Biochemist: The target is inorganic pyrophosphatase from an unclassified Butyrivibrio: MRKEHRDPDYSDIIGKLVNCKMDRPLGSTHPRFPQMVYPVNYGYVEGIFAGDGAEQDIYLLGINEPVEEYFGRVVAVYHRLNDNEDKWIVVPDGYEITEKEILDQISFQERFFEGELYM

The starting nanobody, numbered sequentially along its chain, is: QVQLAETGGGLVQPGGARTLSCAASESIVRTHIMGWYRQAPGKPRELVAEINPGGITAYGDSLKGRFTISRDNAANTVNLQMNNLAPEDTALYYCNAIKEGHYYDIHYWGQGTQVTVSS

Modelled complex:
């Protein structure tokens, strides 16, 4: 069973409310690479796991201060083609955001990968 | 299945130079943190150098300036250039790949290549 040869379906993910934990809050540095600063809140969804057993990665956008936990709405998924990995885009419930705004804000990390945004 | 294979070890004179190379499975070099560690007899394994997908590097404290890590995504290789080698650099050098997680990281290790600096 393989999924690499078809477009992914995120219809049961987009719109979901999730509890997020930020292990890389806005302004924090990467523990291995101190010169790498996170310009947005980055973390994971509590209780939702990727295929490798790790918790699902997220970018929390629309919050311009460091936070450690946030309950928000998934509005998009960035699907990396290189390693077939998904990053969920979470915002405050009711927060409107465009594809361009999402791509600009995640580019600090995602510019090194090929990927597609699904909204 | 992740496989890492080191080459380039051997005997070298003090003051000499050597390049180690690590061949990795397709696509992991561009998507993982790649690195080199070393272990001398009777000592703990220590970080030599690591590089993230964006090209940001970090080096072990005592090794800065003499060793350079680089990556070739097209060849799926990561290299360690070692200059001005001294007997204290004698060790088994391991290639490493890290898939980062939120609770813990997943490490993949090569078998190692021996570098011996003659006295």
């Amino acid at each position: 069973m393989r999924k690499e040869h078809r477009d992914p379906d995120y219809s049961d993910i987009i719109g979901k409310l999730v509890n997020c934990k930020m292990d890389r809050p806005l302004g924090s540095t990467h523990p291995r690479f101190p010169q790498m600063v996170y310009p947005v809140n980055y973390g994971y969804v509590e209780g939702i796991f990727a295929g490798d057993g790790a918790e699902q990665d997220i970018y929390l956008l629309g919050i311009n201060e460091p936070v450690e936990e946030y309950f928000g709405r998934v509005v998009a998924v960035y699907h990396r083609l290189n390693d077939n990995e998904d990053k969920w885009i979470v915002v405050p419930d009711g927060y409107e955001i465009t594809e361009k705004e999402i791509l600009d804000q995640i580019s600090f990390q995602e510019r090194f990968f090929e990927g597609e945004l699904y909204m | 299945q992740v496989q890492l294979a080191e080459t380039g070890g051997g005997l070298v004179q003090p003051g000499g130079a050597r390049t180690l190379s690590c061949a990795a499975s397709e696509s992991i070099v561009r998507t993982h943190i790649m690195g080199w560690y070393r272990q001398a007899p009777g000592k703990p394994r220590e970080l030599v150098a690591e590089i993230n997908p964006g090209g940001i590097t970090a080096y072990g404290d005592s090794l800065k300036g003499r060793f350079t890590i680089s990556r070739d995504n097209a060849a799926n290789t990561v290299n360690l250039q070692m200059n001005n080698l001294a007997p204290e650099d004698t060790a088994l050098y391991y290639c490493n790949a890290i898939k980062e997680g939120h609770y813990y990281d997943i490490h993949y290790w090569g078998q190692g290549t021996q570098v011996t600096v003659s006295s």

Structural biologist: Every structure and effect discussed here comes from computational prediction rather than measurement.

Biochemist: What does E50F+I56L+I98G do to the nanobody?

Structural biologist: It ranks far worse, so the starting design remains the baseline. In CDR2, F50 touches target R32 and F33 but cannot make E50's salt bridge to R32, and L56 trades target M36 for F112. In CDR3, G98 gives up a faint R32 contact. The pose shifts and binder D105 also loses its bridge to R32, so leaving that arginine short of acidic partners may contribute.

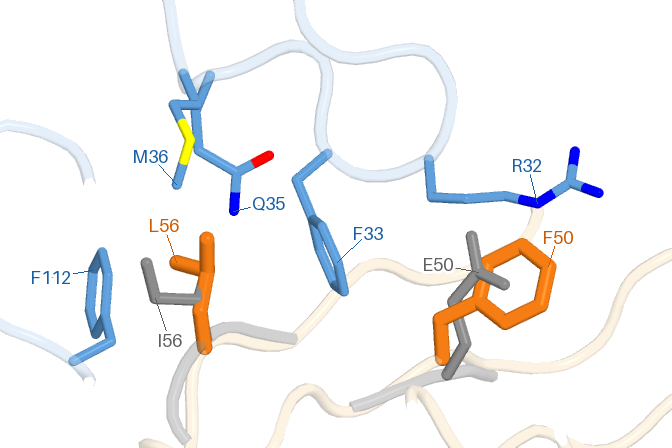
I56L and E50F by target R32, F33, Q35, M36 and F112, with the old binder overlaid on the new pose (old side chains gray, new orange, target blue). Each close-up shows one of several predicted models, with close polar atoms joined by dashes; a bond that most other predictions lack is treated as absent in the text.

Biochemist: And Y103F+D105Q+H107R, all in CDR3?

Structural biologist: Predicted binding is weaker. F103 lies against target Y44 and E55 but lacks the hydroxyl for hydrogen bonding to E55. Q105 forfeits the salt bridge to target R32, and R107 puts positive charge near that arginine. Any of these could cost.

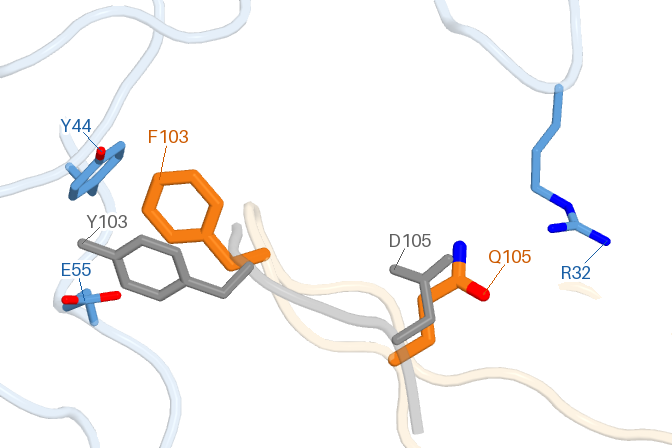
Y103F and D105Q with target R32, Y44 and E55.

Biochemist: How does R30L+T57V+K99S fare?

Structural biologist: It is predicted to be neutral, and the baseline stays. Position 30 in CDR1 loses only glancing contacts with target N82 and F113. Position 57 loses a backbone hydrogen bond to target Q35, and position 99 its salt bridge to target E85. Both seem dispensable here, unless binder I98's new packing against target R32 compensates.

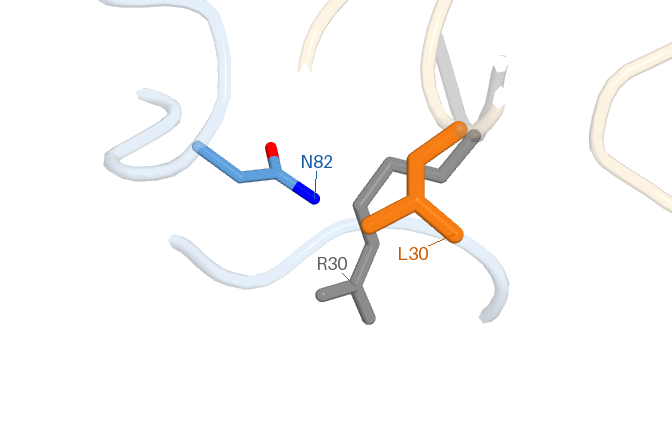
R30L beside target N82.

Biochemist: What about T31P+T57L+Y103F?

Structural biologist: The calculation disfavors it. T31 rests against target N82, D83 and F113, whereas proline keeps only D83. L57 loses the backbone bond to target Q35, and F103 again cannot hydrogen bond to target E55. Both mutants containing F103 rank worse, though neither isolates it.

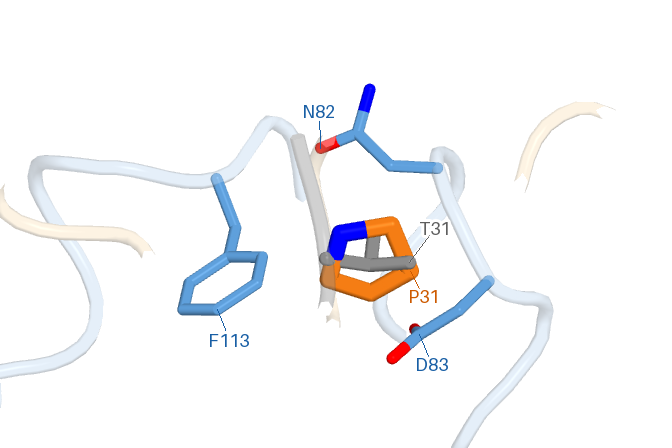
T31P with target N82, D83 and F113.

Biochemist: What happens with V29K+G54A?

Structural biologist: This pair is predicted to be deleterious. Neither valine nor lysine at CDR1 position 29 touches the target consistently, while the added methyl at CDR2 position 54 turns a faint contact with target F112 into packing. The contacts do not explain the decline.

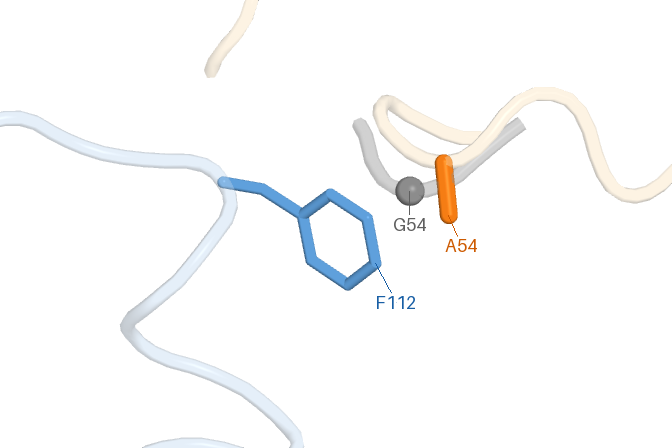
G54A next to target F112.

Biochemist: And S27Y+I33R in CDR1?

Structural biologist: It is predicted to bind far worse, and the mutant cannot be placed reliably. S27 has no consistent target contact, but I33 packs against target F33. Arginine there would replace a compact hydrophobe with positive charge near target R32, a plausible but unproven cause.

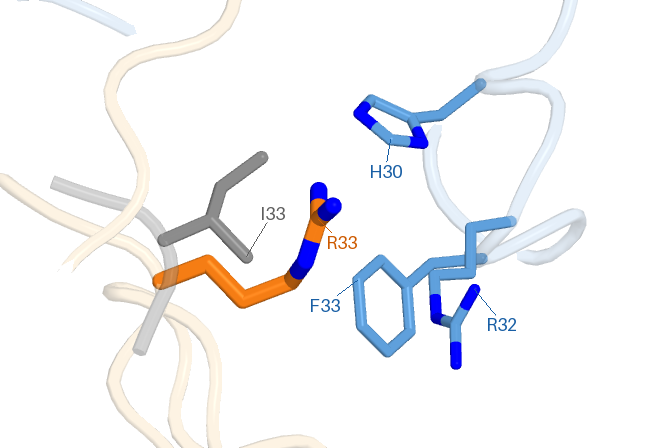
I33R near target H30, R32 and F33.

Biochemist: What comes of E50G+P53A in CDR2?

Structural biologist: The ranking is essentially unchanged, so the baseline holds. A53 preserves proline's packing against target F113. G50 loses the salt bridge to target R32 and most contact with F33, while binder I98 gains contact with R32 and Y103 switches its hydrogen bond from target E55 to Y44. Losing E50's bridge therefore seems insufficient to explain the first mutant's decline.

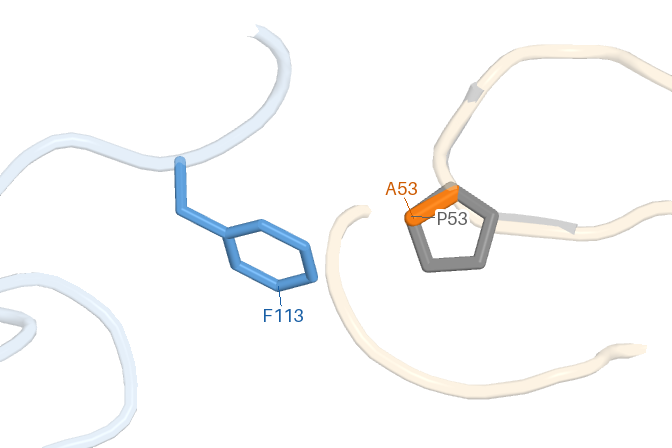
P53A against target F113.

Biochemist: How about I33L+Y103M?

Structural biologist: That is strongly disfavored, with no dependable binding geometry. Leucine branches differently from isoleucine and may fit target F33 less well, while methionine lacks the ring and hydroxyl that Y103 presents to target E55. Their effects cannot be separated.

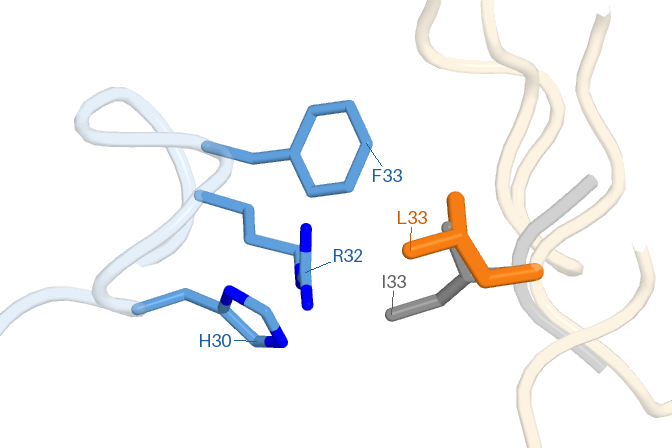
I33L near target H30, R32 and F33.

Biochemist: What does R30L+Y103H give?

Structural biologist: It ranks better and becomes the baseline. L30, like the arginine, only brushes target F113. H103 keeps the hydrogen bond to target E55 and packs against Y44, suggesting that a polar ring suits this spot. Binder K99 also gains a salt bridge to target D52, and I98 packs against target R32. Neither mutation can take sole credit.

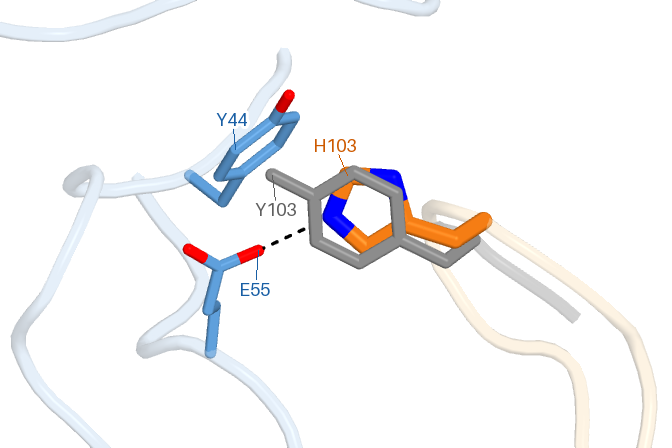
Y103H with target Y44 and E55.

Biochemist: From there, what about L30I+N52D+I56L?

Structural biologist: The predicted effect is neutral, and none is kept. I30 settles against target N82 instead of grazing F113. The binder's new D52 packs against target F33 as asparagine does, and L56 retains target F33, Q35 and M36. These similarly sized replacements appear tolerated.

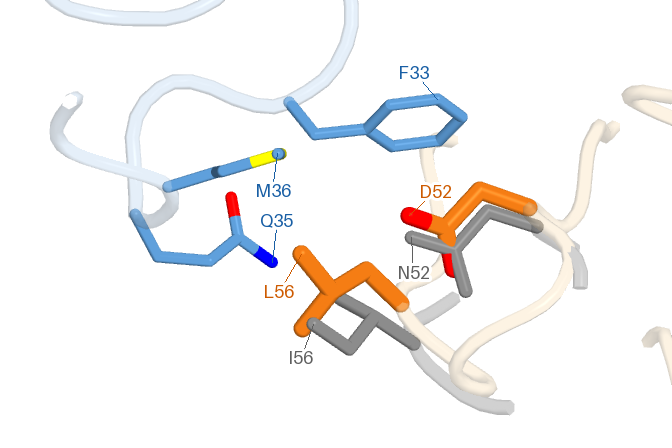
I56L and N52D with target F33, Q35 and M36.

Biochemist: And S27R+A58P+K99R?

Structural biologist: Predicted binding is much weaker. Position 27 still only skims target N82, P58 still touches target F33, and R99 keeps the salt bridges to target D52 and E85. However, binder T31, E50 and I98 lose packing against target N82, F33 and R32, respectively. Proline might strain the strand at the end of CDR2, but the contacts identify no clear cause.

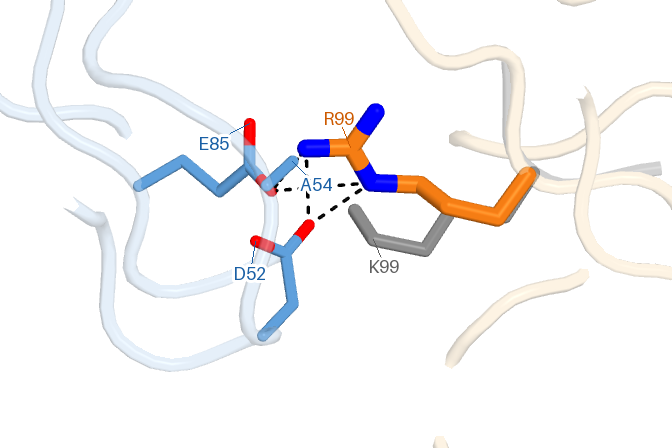
K99R with target D52, A54 and E85.

Biochemist: What is the result for I51L+N52F+I56A?

Structural biologist: It ranks far worse and has no trustworthy pose. In the baseline, I51 just grazes target F33, N52 packs against it, and I56 covers F33, Q35 and M36. Phenylalanine at 52 may crowd the target's ring, while alanine at 56 would remove much of its hydrophobic cover.

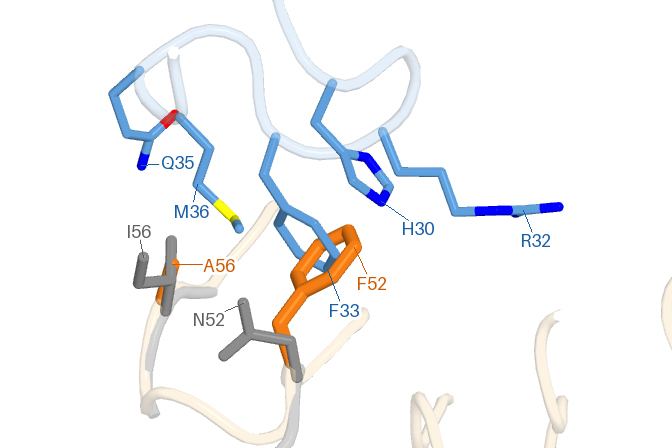
I56A and N52F, with the mutant overlaid on the earlier pose, near target H30, R32, F33, Q35 and M36.

Biochemist: How does N52Q+T57V+A58I do?

Structural biologist: It is predicted to be strongly deleterious, again without a reliable placement. Binder N52 and A58 both pack against target F33, so enlarging them may leave too little room. T57 is only loosely in contact with target F33 and Q35 in this baseline, and T57V appears in an earlier neutral mutant, making it a less likely cause.

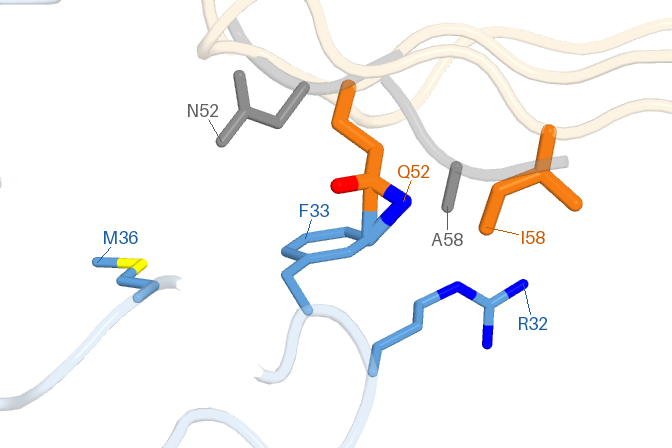
N52Q and A58I near target R32, F33 and M36.

Biochemist: What about P53V+I56L+G101R?

Structural biologist: The calculation favors it, and all three enter the baseline. V53 reaches target F112 as well as F113, and L56 keeps isoleucine's contacts. In CDR3, where G101 has no stable contact, arginine forms salt bridges with target D52, D57 and E85 and packs against target A54, though it also approaches the positive target K87. Matching that acidic patch and adding hydrophobic packing could both help.

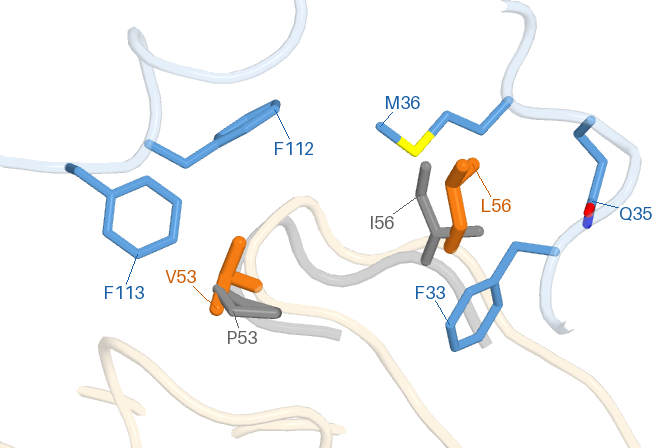
I56L and P53V with target F33, Q35, M36, F112 and F113.

Biochemist: And V29K+T31G+G54A on that baseline?

Structural biologist: It is predicted to be beneficial and is carried forward. G31 exchanges threonine's packing against target N82, D83 and F113 for a backbone hydrogen bond to D83, and binder L30 now packs against F113. K29 lightly touches target N82 and D83, while binder A54 meets target F112. V29K+G54A alone ranks worse on the starting design, so glycine may let CDR1 settle closer, although the intervening mutations could also matter.

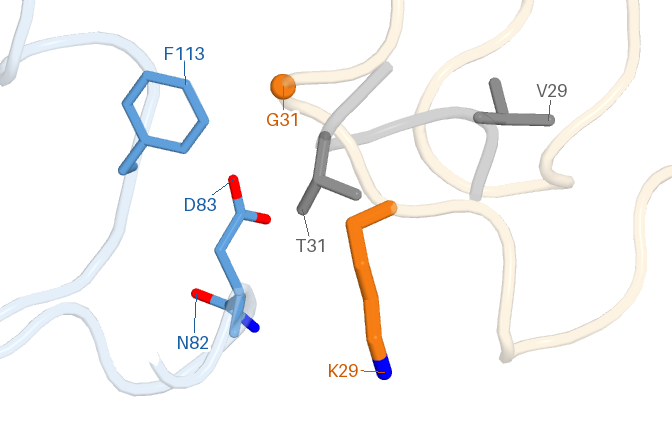
T31G and V29K with target N82, D83 and F113.

Biochemist: What does G31W+V53M+I98Y do?

Structural biologist: It is predicted to bind much worse, so the baseline stands. W31 packs against target N82, D83 and F113, but glycine's backbone bond to D83 disappears, as does binder L30's packing against F113. M53 keeps target F112 and F113, and Y98 adds packing and a hydrogen bond with target R32. The extra bulk may disturb the fit despite these added contacts.

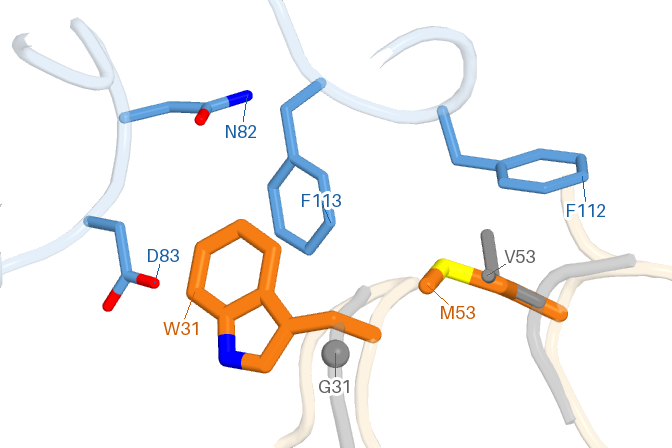
G31W and V53M with target N82, D83, F112 and F113.

Biochemist: Which design is best overall?

Structural biologist: The one carrying V29K+R30L+T31G+P53V+G54A+I56L+G101R+Y103H. It ranks far better than the start, with a confidently predicted interface. Its sequence is: QVQLAETGGGLVQPGGARTLSCAASESIKLGHIMGWYRQAPGKPRELVAEINVAGLTAYGDSLKGRFTISRDNAANTVNLQMNNLAPEDTALYYCNAIKERHHYDIHYWGQGTQVTVSS

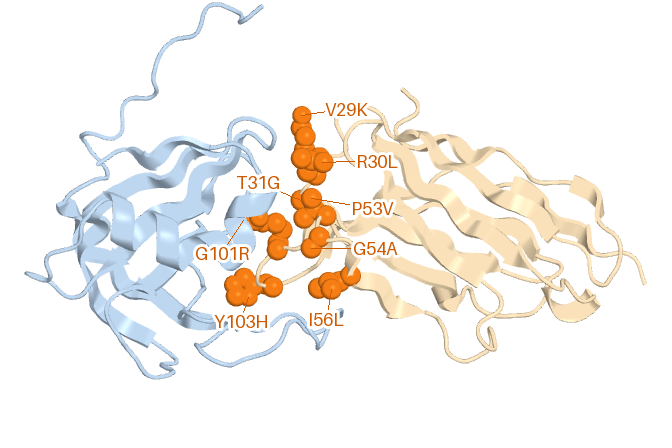
The whole final complex, with the target pale blue, the binder pale orange and side chains that differ from the start as orange spheres.

Biochemist: So what does this target want from a binder?

Structural biologist: The predictions favor a close fit around target F33, supplied by binder I33, a small polar residue at 52, isoleucine or leucine at 56, and A58. Target F112 and F113 are covered by the modest hydrophobes L30, V53 and A54, while the backbone of binder L30 and G31 hydrogen bonds to target D83.

In CDR3, they favor matched charges and polar rings. Binder K99 and R101 address the acidic patch of target D52, D57 and E85. H102 hydrogen bonds to target D23 and D57, and H103 to target E55, with both against Y44. Binder E100 and D105, together with CDR2's E50, pair with target R32, although the bridges from E50 and K99 can each be lost in a neutral mutant.

The predictions argue against replacing binder I33, enlarging positions 52 and 58, shrinking 56, putting tryptophan at 31, removing hydrogen bonding at 103, or bringing positive charge toward target R32. Since the mutations come in groups, these preferences are inferences from combinations.